# Reading a nanobody interface on a Campylobacter C_GCAxxG_C_C protein

The starting design is a 124-residue nanobody that rests its CDR2, its CDR3 and part of its framework against a C_GCAxxG_C_C family protein from Campylobacter.

Target sequence: MTEEEARTAFGCGQNCTQIVLNQICGDCLSTEMIKNISTCFEGGMYCGKTCGAVVGAYMAIGLKCKNAKDLKAKFDKKFINEFKSLECKDILGYDLSKKDELKEIINQNLFSKICPKAVKFAVDFLDNQN

Starting nanobody: QVQLQESGGGLVQAGGSLRLSCTVSGRTVGDGVMGWFRQAAGKGREFVAAMSWGGDDTYHTDSVKGRFTISKDSAKNTMYLQMNSLKPEDTAVYYCAHGDSGYFYATVSGYKNWGQGTQVTVSS

Modelled complex:
Amino acid sequence: MTEEEARTAFGCGQNCTQIVLNQICGDCLSTEMIKNISTCFEGGMYCGKTCGAVVGAYMAIGLKCKNAKDLKAKFDKKFINEFKSLECKDILGYDLSKKDELKEIINQNLFSKICPKAVKFAVDFLDNQN
Amino acid sequence: QVQLQESGGGLVQAGGSLRLSCTVSGRTVGDGVMGWFRQAAGKGREFVAAMSWGGDDTYHTDSVKGRFTISKDSAKNTMYLQMNSLKPEDTAVYYCAHGDSGYFYATVSGYKNWGQGTQVTVSS
């Protein structure tokens, strides 16, 4: 998955958790199930907490891997090395739960500039672990 | 429930201007969010501008800042996008959208109702 393909999926109304699950778990979960279980994780659970791409990765790891805890630990280290945090607010540089900071995210178009990179990273990591 | 209709698109030369309109009909929107998105050929919809309907908050993406201005006429239930200093890169289908009050003014997933779109073509 390319960064631009991830951006296109956001532009079709998918969230970051949904995109990761569609790419990795689309062969074993229905599109409707993926949409339903991913809904509440956008925007770091609407409060700038854990990135939705990270949540999607955890679900995929749990669903498809026997050594899920070990793979989760490896994912966390690599993701944090790249993005400096697992949390949406730290990855974006602003806390979306605060009105003034949300305004900065929107006016700088940070969802579109940054979130596709996090989704691509999570998908690439999981594709390399097959 | 909420129905949206865009108008005002067309062909314009670079440096020109267009004003898009989005007429809202059906049930009264109240305290919702309204947004403009655009879709270039082969791409997903991208955020352009948004506003709160019951308040005075407006938002513009950085690539249109200073060139595009979102506004509303509440008496006519109409949202506008004034587009000045148009560039060929602004060529796209422009959509208006409506969503419930929330955080996600700038994401497609934050919007529930969409117009059919109006084509804007900027020739070099």

Numbering runs sequentially along each chain, not by an antibody scheme. All structures and outcomes here come from computed predictions, and none has been measured.

The binder's F47, Y59, Y105 and A106 gather around the target's helical I106. Nearby, binder D57 and D62 form salt bridges with target K99 and K113, while binder H60 and D62 hydrogen-bond to target N107. Elsewhere, CDR3 covers the target's G11, G13, E42, G43, Y46 and F111, and framework R45 hydrogen-bonds to target G11.

Each round applies its swaps to the incumbent, the best design so far.

## Round 1: K112D

What does reversing a charge in CDR3 do? With K112D, the nanobody is predicted to bind far more weakly. The lysine has no steady contact with the target, yet the aspartate variant finds no reliable placement. The contacts do not explain this, and the starting design stays.

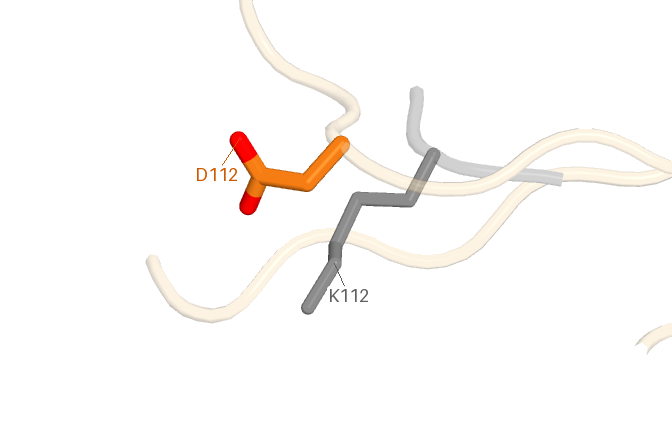
Binder K112D with no target residue in range; close-ups show old side chains in gray, new ones in orange and target residues in blue. The close-ups each come from a single predicted structure, whose polar contacts are dashed; the discussion ignores those that don't recur across predictions.

## Round 2: V108T

How does threonine fare in place of the similarly shaped valine? Predicted binding is much weaker with V108T, which is dropped. In CDR3, V108 lies against target G11 and G13; with threonine, the complex becomes uncertain. Glycines leave a close, flat surface, and a hydroxyl buried there may lack a partner.

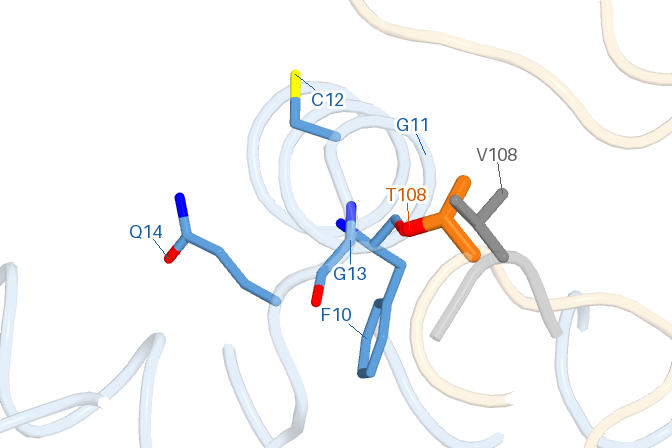
Binder V108T beside target F10, G11, C12, G13 and Q14.

## Round 3: T58D/T107L

What comes of an acid in CDR2 and a leucine in CDR3? T58D/T107L is predicted to bind more tightly and becomes the incumbent. Position 58 only grazes target K103, before and after, and position 107 keeps its contact with target F111. Leucine plausibly suits that aromatic ring better, and aspartate may complement the lysine's charge, but neither swap can be credited alone.

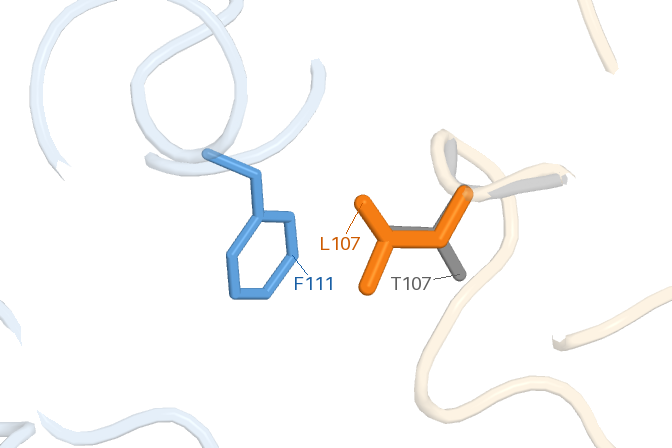
Binder T107L beside target F111.

## Round 4: G102S/V108W

What if two CDR3 residues grow at once? G102S/V108W is expected to bind far more weakly and is set aside. G102 has no stable target contact, V108 sits on the target's glycines, and the variant has no dependable pose. Tryptophan may be too large for that spot, though the serine could also contribute.

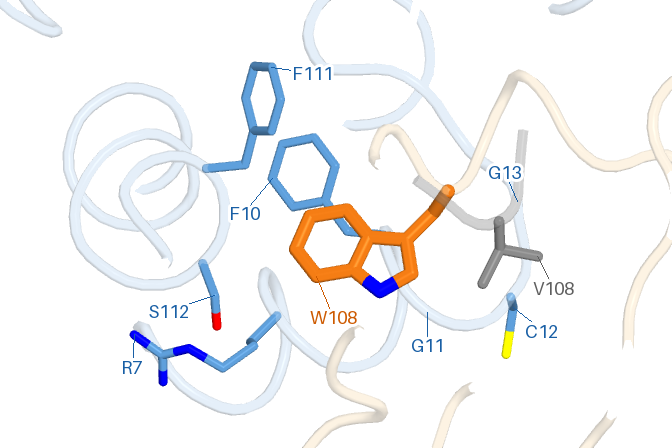
Binder V108W among target R7, F10, G11, C12, G13, F111 and S112.

## Round 5: D57G

Suppose CDR2 gives up a side chain: what follows? D57G sharply weakens predicted binding, so the incumbent stands. The aspartate pairs with target K99, and without it no convincing complex emerges. That salt bridge may be an anchor, although glycine could also loosen the loop.

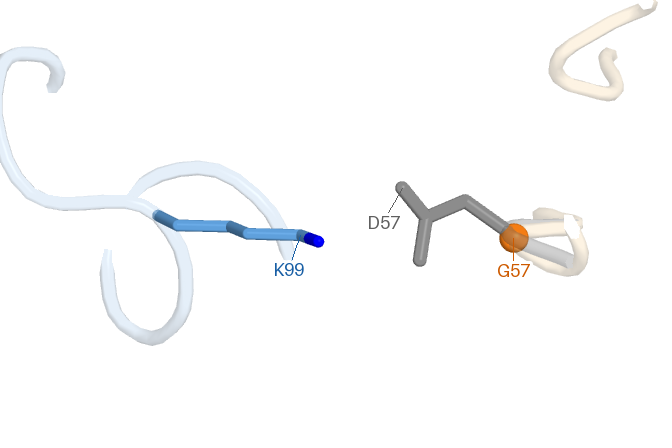
Binder D57G near target K99, with the variant laid onto the earlier design's pose.

## Round 6: Y103T/F104V

What happens when two CDR3 rings become small branched side chains? Y103T/F104V is predicted to bind about as well as the incumbent, which stays. Position 103 loses its light touch on target Y46 and L102. F104 covers target E42, G43, Y46 and F111, whereas valine keeps only F111. These rings apparently contribute less than their reach suggests.

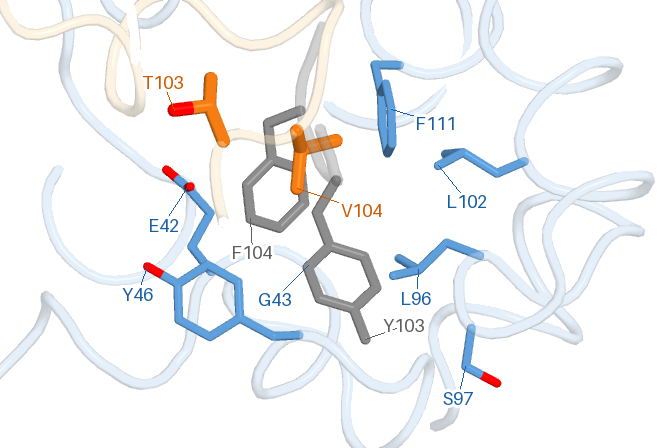
Binder Y103T/F104V with target E42, G43, Y46, L96, S97, L102 and F111.

## Round 7: Y59S

How does serine compare with tyrosine in CDR2? Y59S is predicted to bind more weakly and is not kept. The tyrosine lies across target K103 and I106; serine instead hydrogen-bonds to target N107. Binder D58 gains a backbone hydrogen bond to K103, while binder H60 loses its bond to N107. The new polar contacts seem not to repay the lost packing.

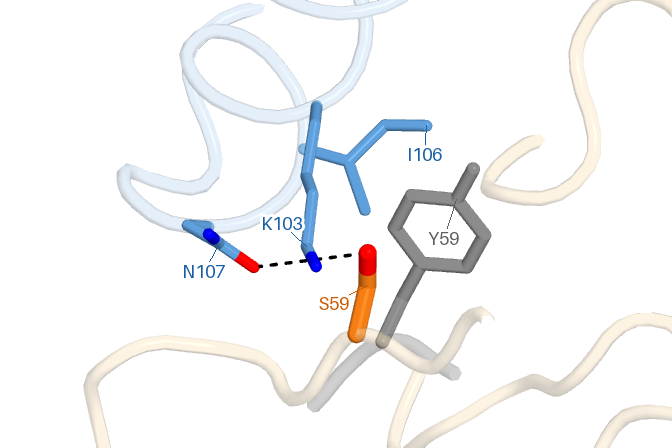
Binder Y59S beside target K103, I106 and N107.

## Round 8: S109G

What is the effect of trimming a CDR3 serine to glycine? Computed binding falls steeply with S109G, leaving the incumbent in place. S109 hydrogen-bonds to target E42, and the glycine variant cannot be placed with confidence. A hydroxyl is a natural partner for a carboxylate, so the lost bond is a likely cause, perhaps along with added flexibility.

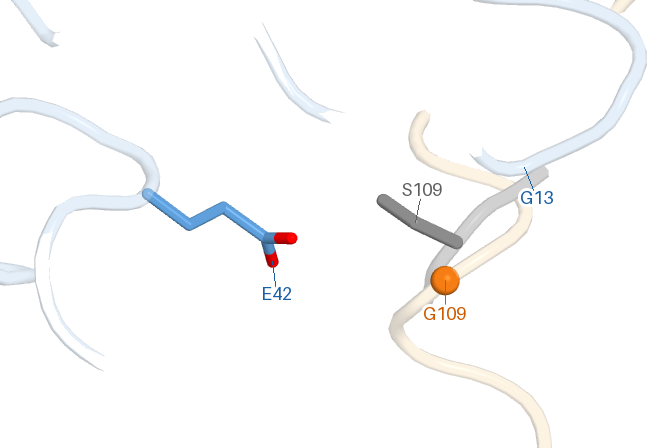
Binder S109G beside target G13 and E42.

## Round 9: Y59H/Y103F

What if two tyrosines become other rings? The Y59H/Y103F variant is predicted to bind much more weakly and is discarded. In CDR3, F103 settles against target Y46, L96 and S97, but in CDR2, H59 no longer holds target K103 or I106. Also gone are the links from binder H60, D62 and F104 to target N107, K113 and F111, respectively. The smaller, more polar histidine is a reasonable suspect, though the pair does not isolate it.

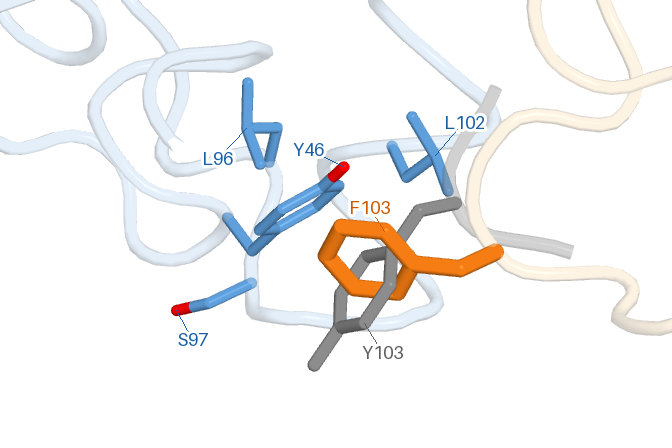
Binder Y103F beside target Y46, L96, S97 and L102.

## Round 10: V33I/F104G

Where does a larger residue in CDR1, with a glycine in CDR3, leave us? V33I/F104G leaves predicted binding essentially unchanged, and the incumbent remains. Position 33 has no steady target contact either way, and glycine gives up all of F104's packing. As in round 6, that ring looks dispensable, unless the accompanying swap compensates.

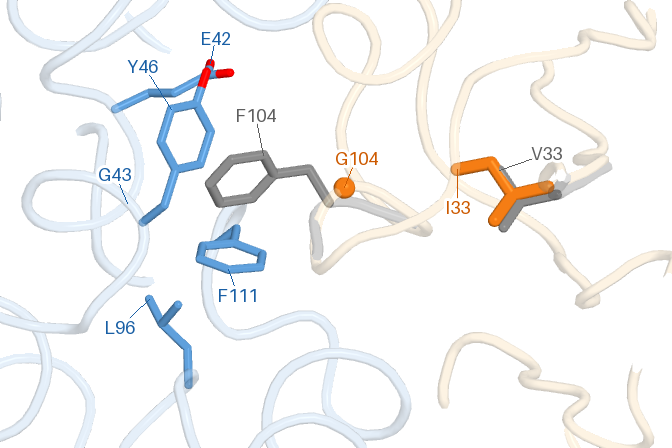
Binder V33I/F104G with target E42, G43, Y46, L96 and F111.

## Round 11: G102Y

How does CDR3 respond to a ring in place of glycine? G102Y is expected to bind far more weakly and is dropped. No steady contact is at stake, yet the variant has no reliable pose. The loop may need glycine's backbone freedom or small size, which would also fit round 4.

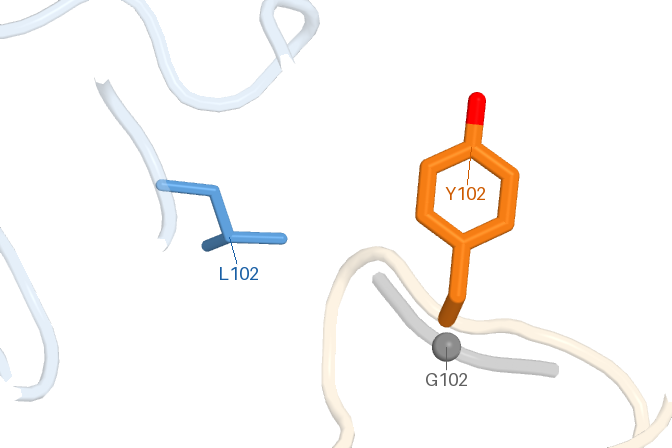
Binder G102Y near target L102.

## Round 12: Y59D/L107I

What about an acid in CDR2 together with a leucine isomer in CDR3? Predicted binding is far weaker for Y59D/L107I, so neither swap is kept. The originals rest on target K103 and I106, and on target F111, respectively; the variant's placement is uncertain. Aspartate is a poor cover for nonpolar I106, but isoleucine's different branching may matter too.

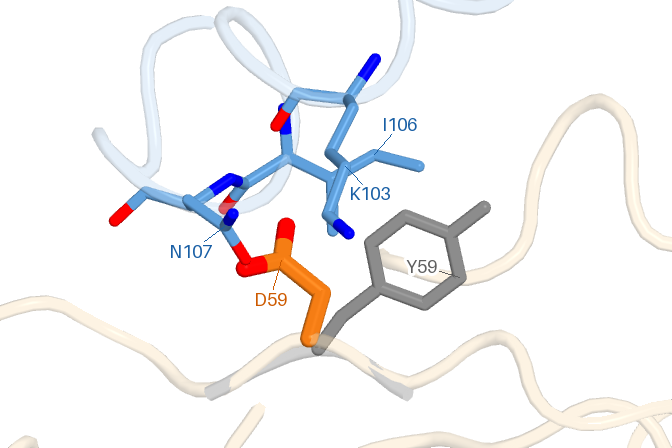
Binder Y59D near target K103, I106 and N107, with the variant laid onto the earlier design's pose.

## Round 13: S101N/K112D

What does the first round's swap do alongside a new CDR3 asparagine? S101N/K112D is predicted to bind more tightly and takes over as incumbent. Neither position touches the target steadily, before or after, so contacts offer no explanation. K112D fared badly alone, but it now accompanies both S101N and T58D/T107L. Its effect may depend on that context.

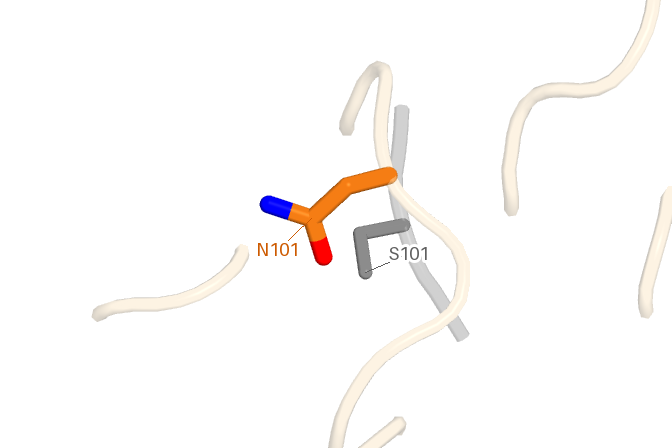
Binder S101N, with no target residue close enough to draw.

## Round 14: T28S

What follows from removing a methyl group in CDR1? Predicted binding holds about level with T28S, and the swap is not adopted. Neither threonine nor serine engages the target, and both offer a small hydroxyl side chain.

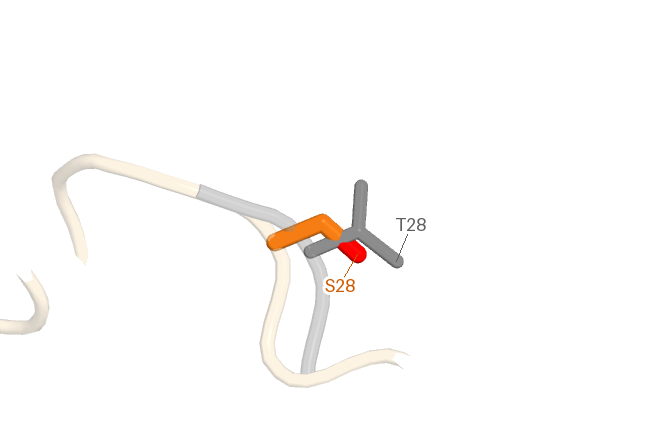
Binder T28S, with no target residue close enough to draw.

## Round 15: V33A

And if a CDR1 valine shrinks to alanine? V33A is predicted to bind more tightly, making this the new incumbent. The gain belongs to this swap alone, yet neither residue has a steady target contact. A smaller side chain might let neighboring loops settle differently, though the contacts cannot confirm it.

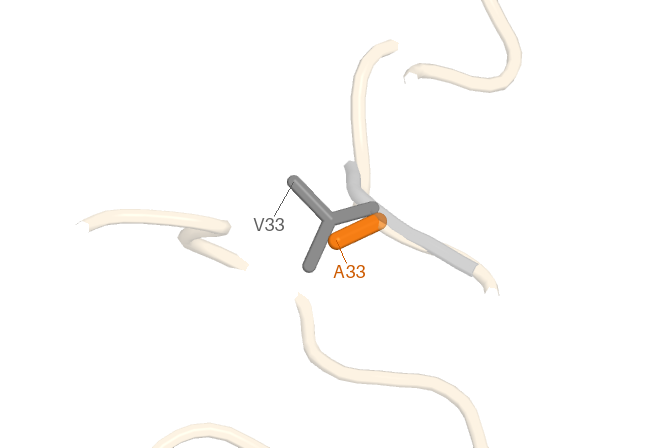
Binder V33A, with no target residue close enough to draw.

## Round 16: Y59W/Y105I

How does a larger ring in CDR2 combine with a branched residue in CDR3? Y59W/Y105I is expected to bind much more weakly, and the incumbent holds. W59 still covers target K103 and I106, but I105 only brushes I106, where Y105 sat firmly. Binder F104 also leaves target F111. Looser packing at 105 may be responsible, though tryptophan's bulk cannot be excluded.

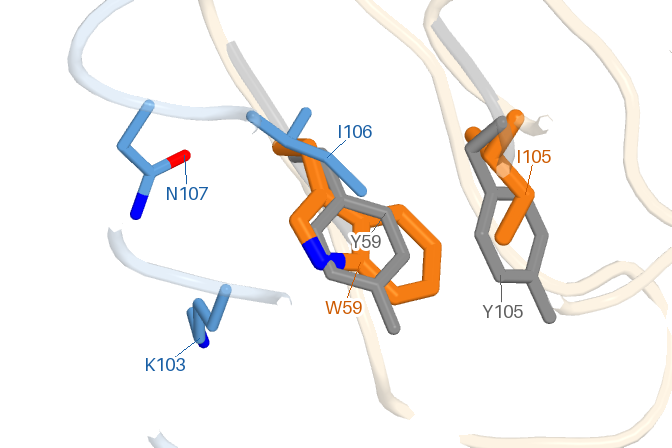
Binder Y59W/Y105I beside target K103, I106 and N107.

## Round 17: D57R

What does a charge reversal do in CDR2? With D57R, predicted binding is far weaker, so the aspartate stays. Its salt bridge with target K99 gives way to a complex with no trustworthy pose. Arginine would bring positive charge toward a lysine; together with D57G, this suggests that the acid itself matters.

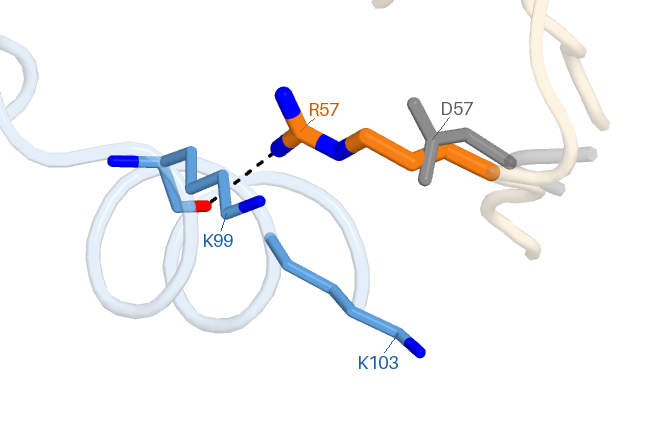
Binder D57R near target K99 and K103.

## Round 18: Y105W

How does tryptophan serve in place of a CDR3 tyrosine? Y105W is predicted to bind far more weakly and is set aside. The larger ring loses steady contact with target I106. Binder D62 also loses its backbone hydrogen bond to target N107, and binder F104 its packing on target L96. With round 16, this suggests a space suited to tyrosine's shape.

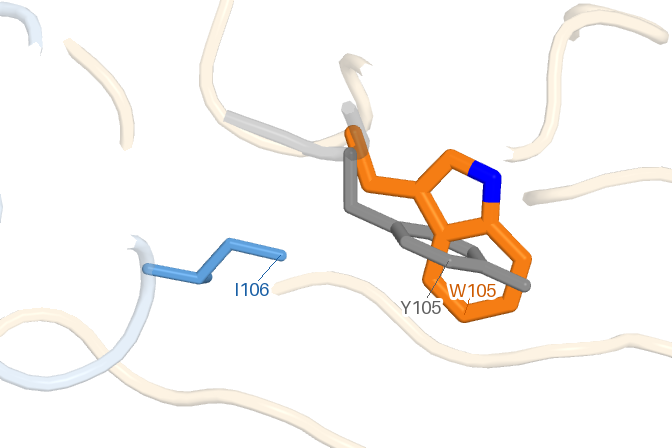
Binder Y105W beside target I106.

## The resulting design

The best design carries V33A/T58D/S101N/T107L/K112D. It is predicted to bind far more tightly than the start, with a confidently modelled interface.

Final nanobody: QVQLQESGGGLVQAGGSLRLSCTVSGRTVGDGAMGWFRQAAGKGREFVAAMSWGGDDDYHTDSVKGRFTISKDSAKNTMYLQMNSLKPEDTAVYYCAHGDNGYFYALVSGYDNWGQGTQVTVSS

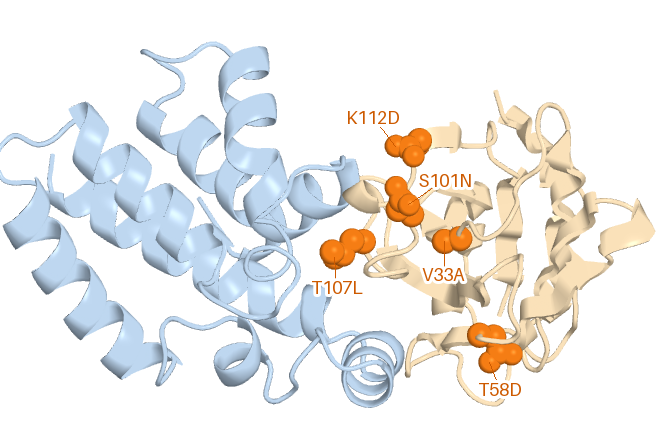
The whole final complex, with the target in pale blue, the binder in pale orange and side chains that differ from the start as orange spheres.

## What this target wants

The predictions favor close nonpolar packing around target I106, with tyrosines at binder positions 59 and 105 supported by F47 and A106. They favor aspartate at 57 facing target K99, serine at 109 bonding to target E42, and valine at 108 against target G11 and G13. Leucine at 107 appears to suit target F111, though it arrives together with D58. The hydrogen bonds of binder R45, H60 and D62, and the salt bridge from D62 to target K113, persist in the final design but are never tested directly.

Away from steady contacts, the predictions favor glycine at binder position 102, alanine at 33, and N101 with D112 as a pair. The rings at 103 and 104 appear replaceable.

The changes to avoid, by these predictions, are removing or reversing the charge at 57, making 108 polar or bulky, deleting the hydroxyl at 109, enlarging 102, and replacing either tyrosine beside the target's I106.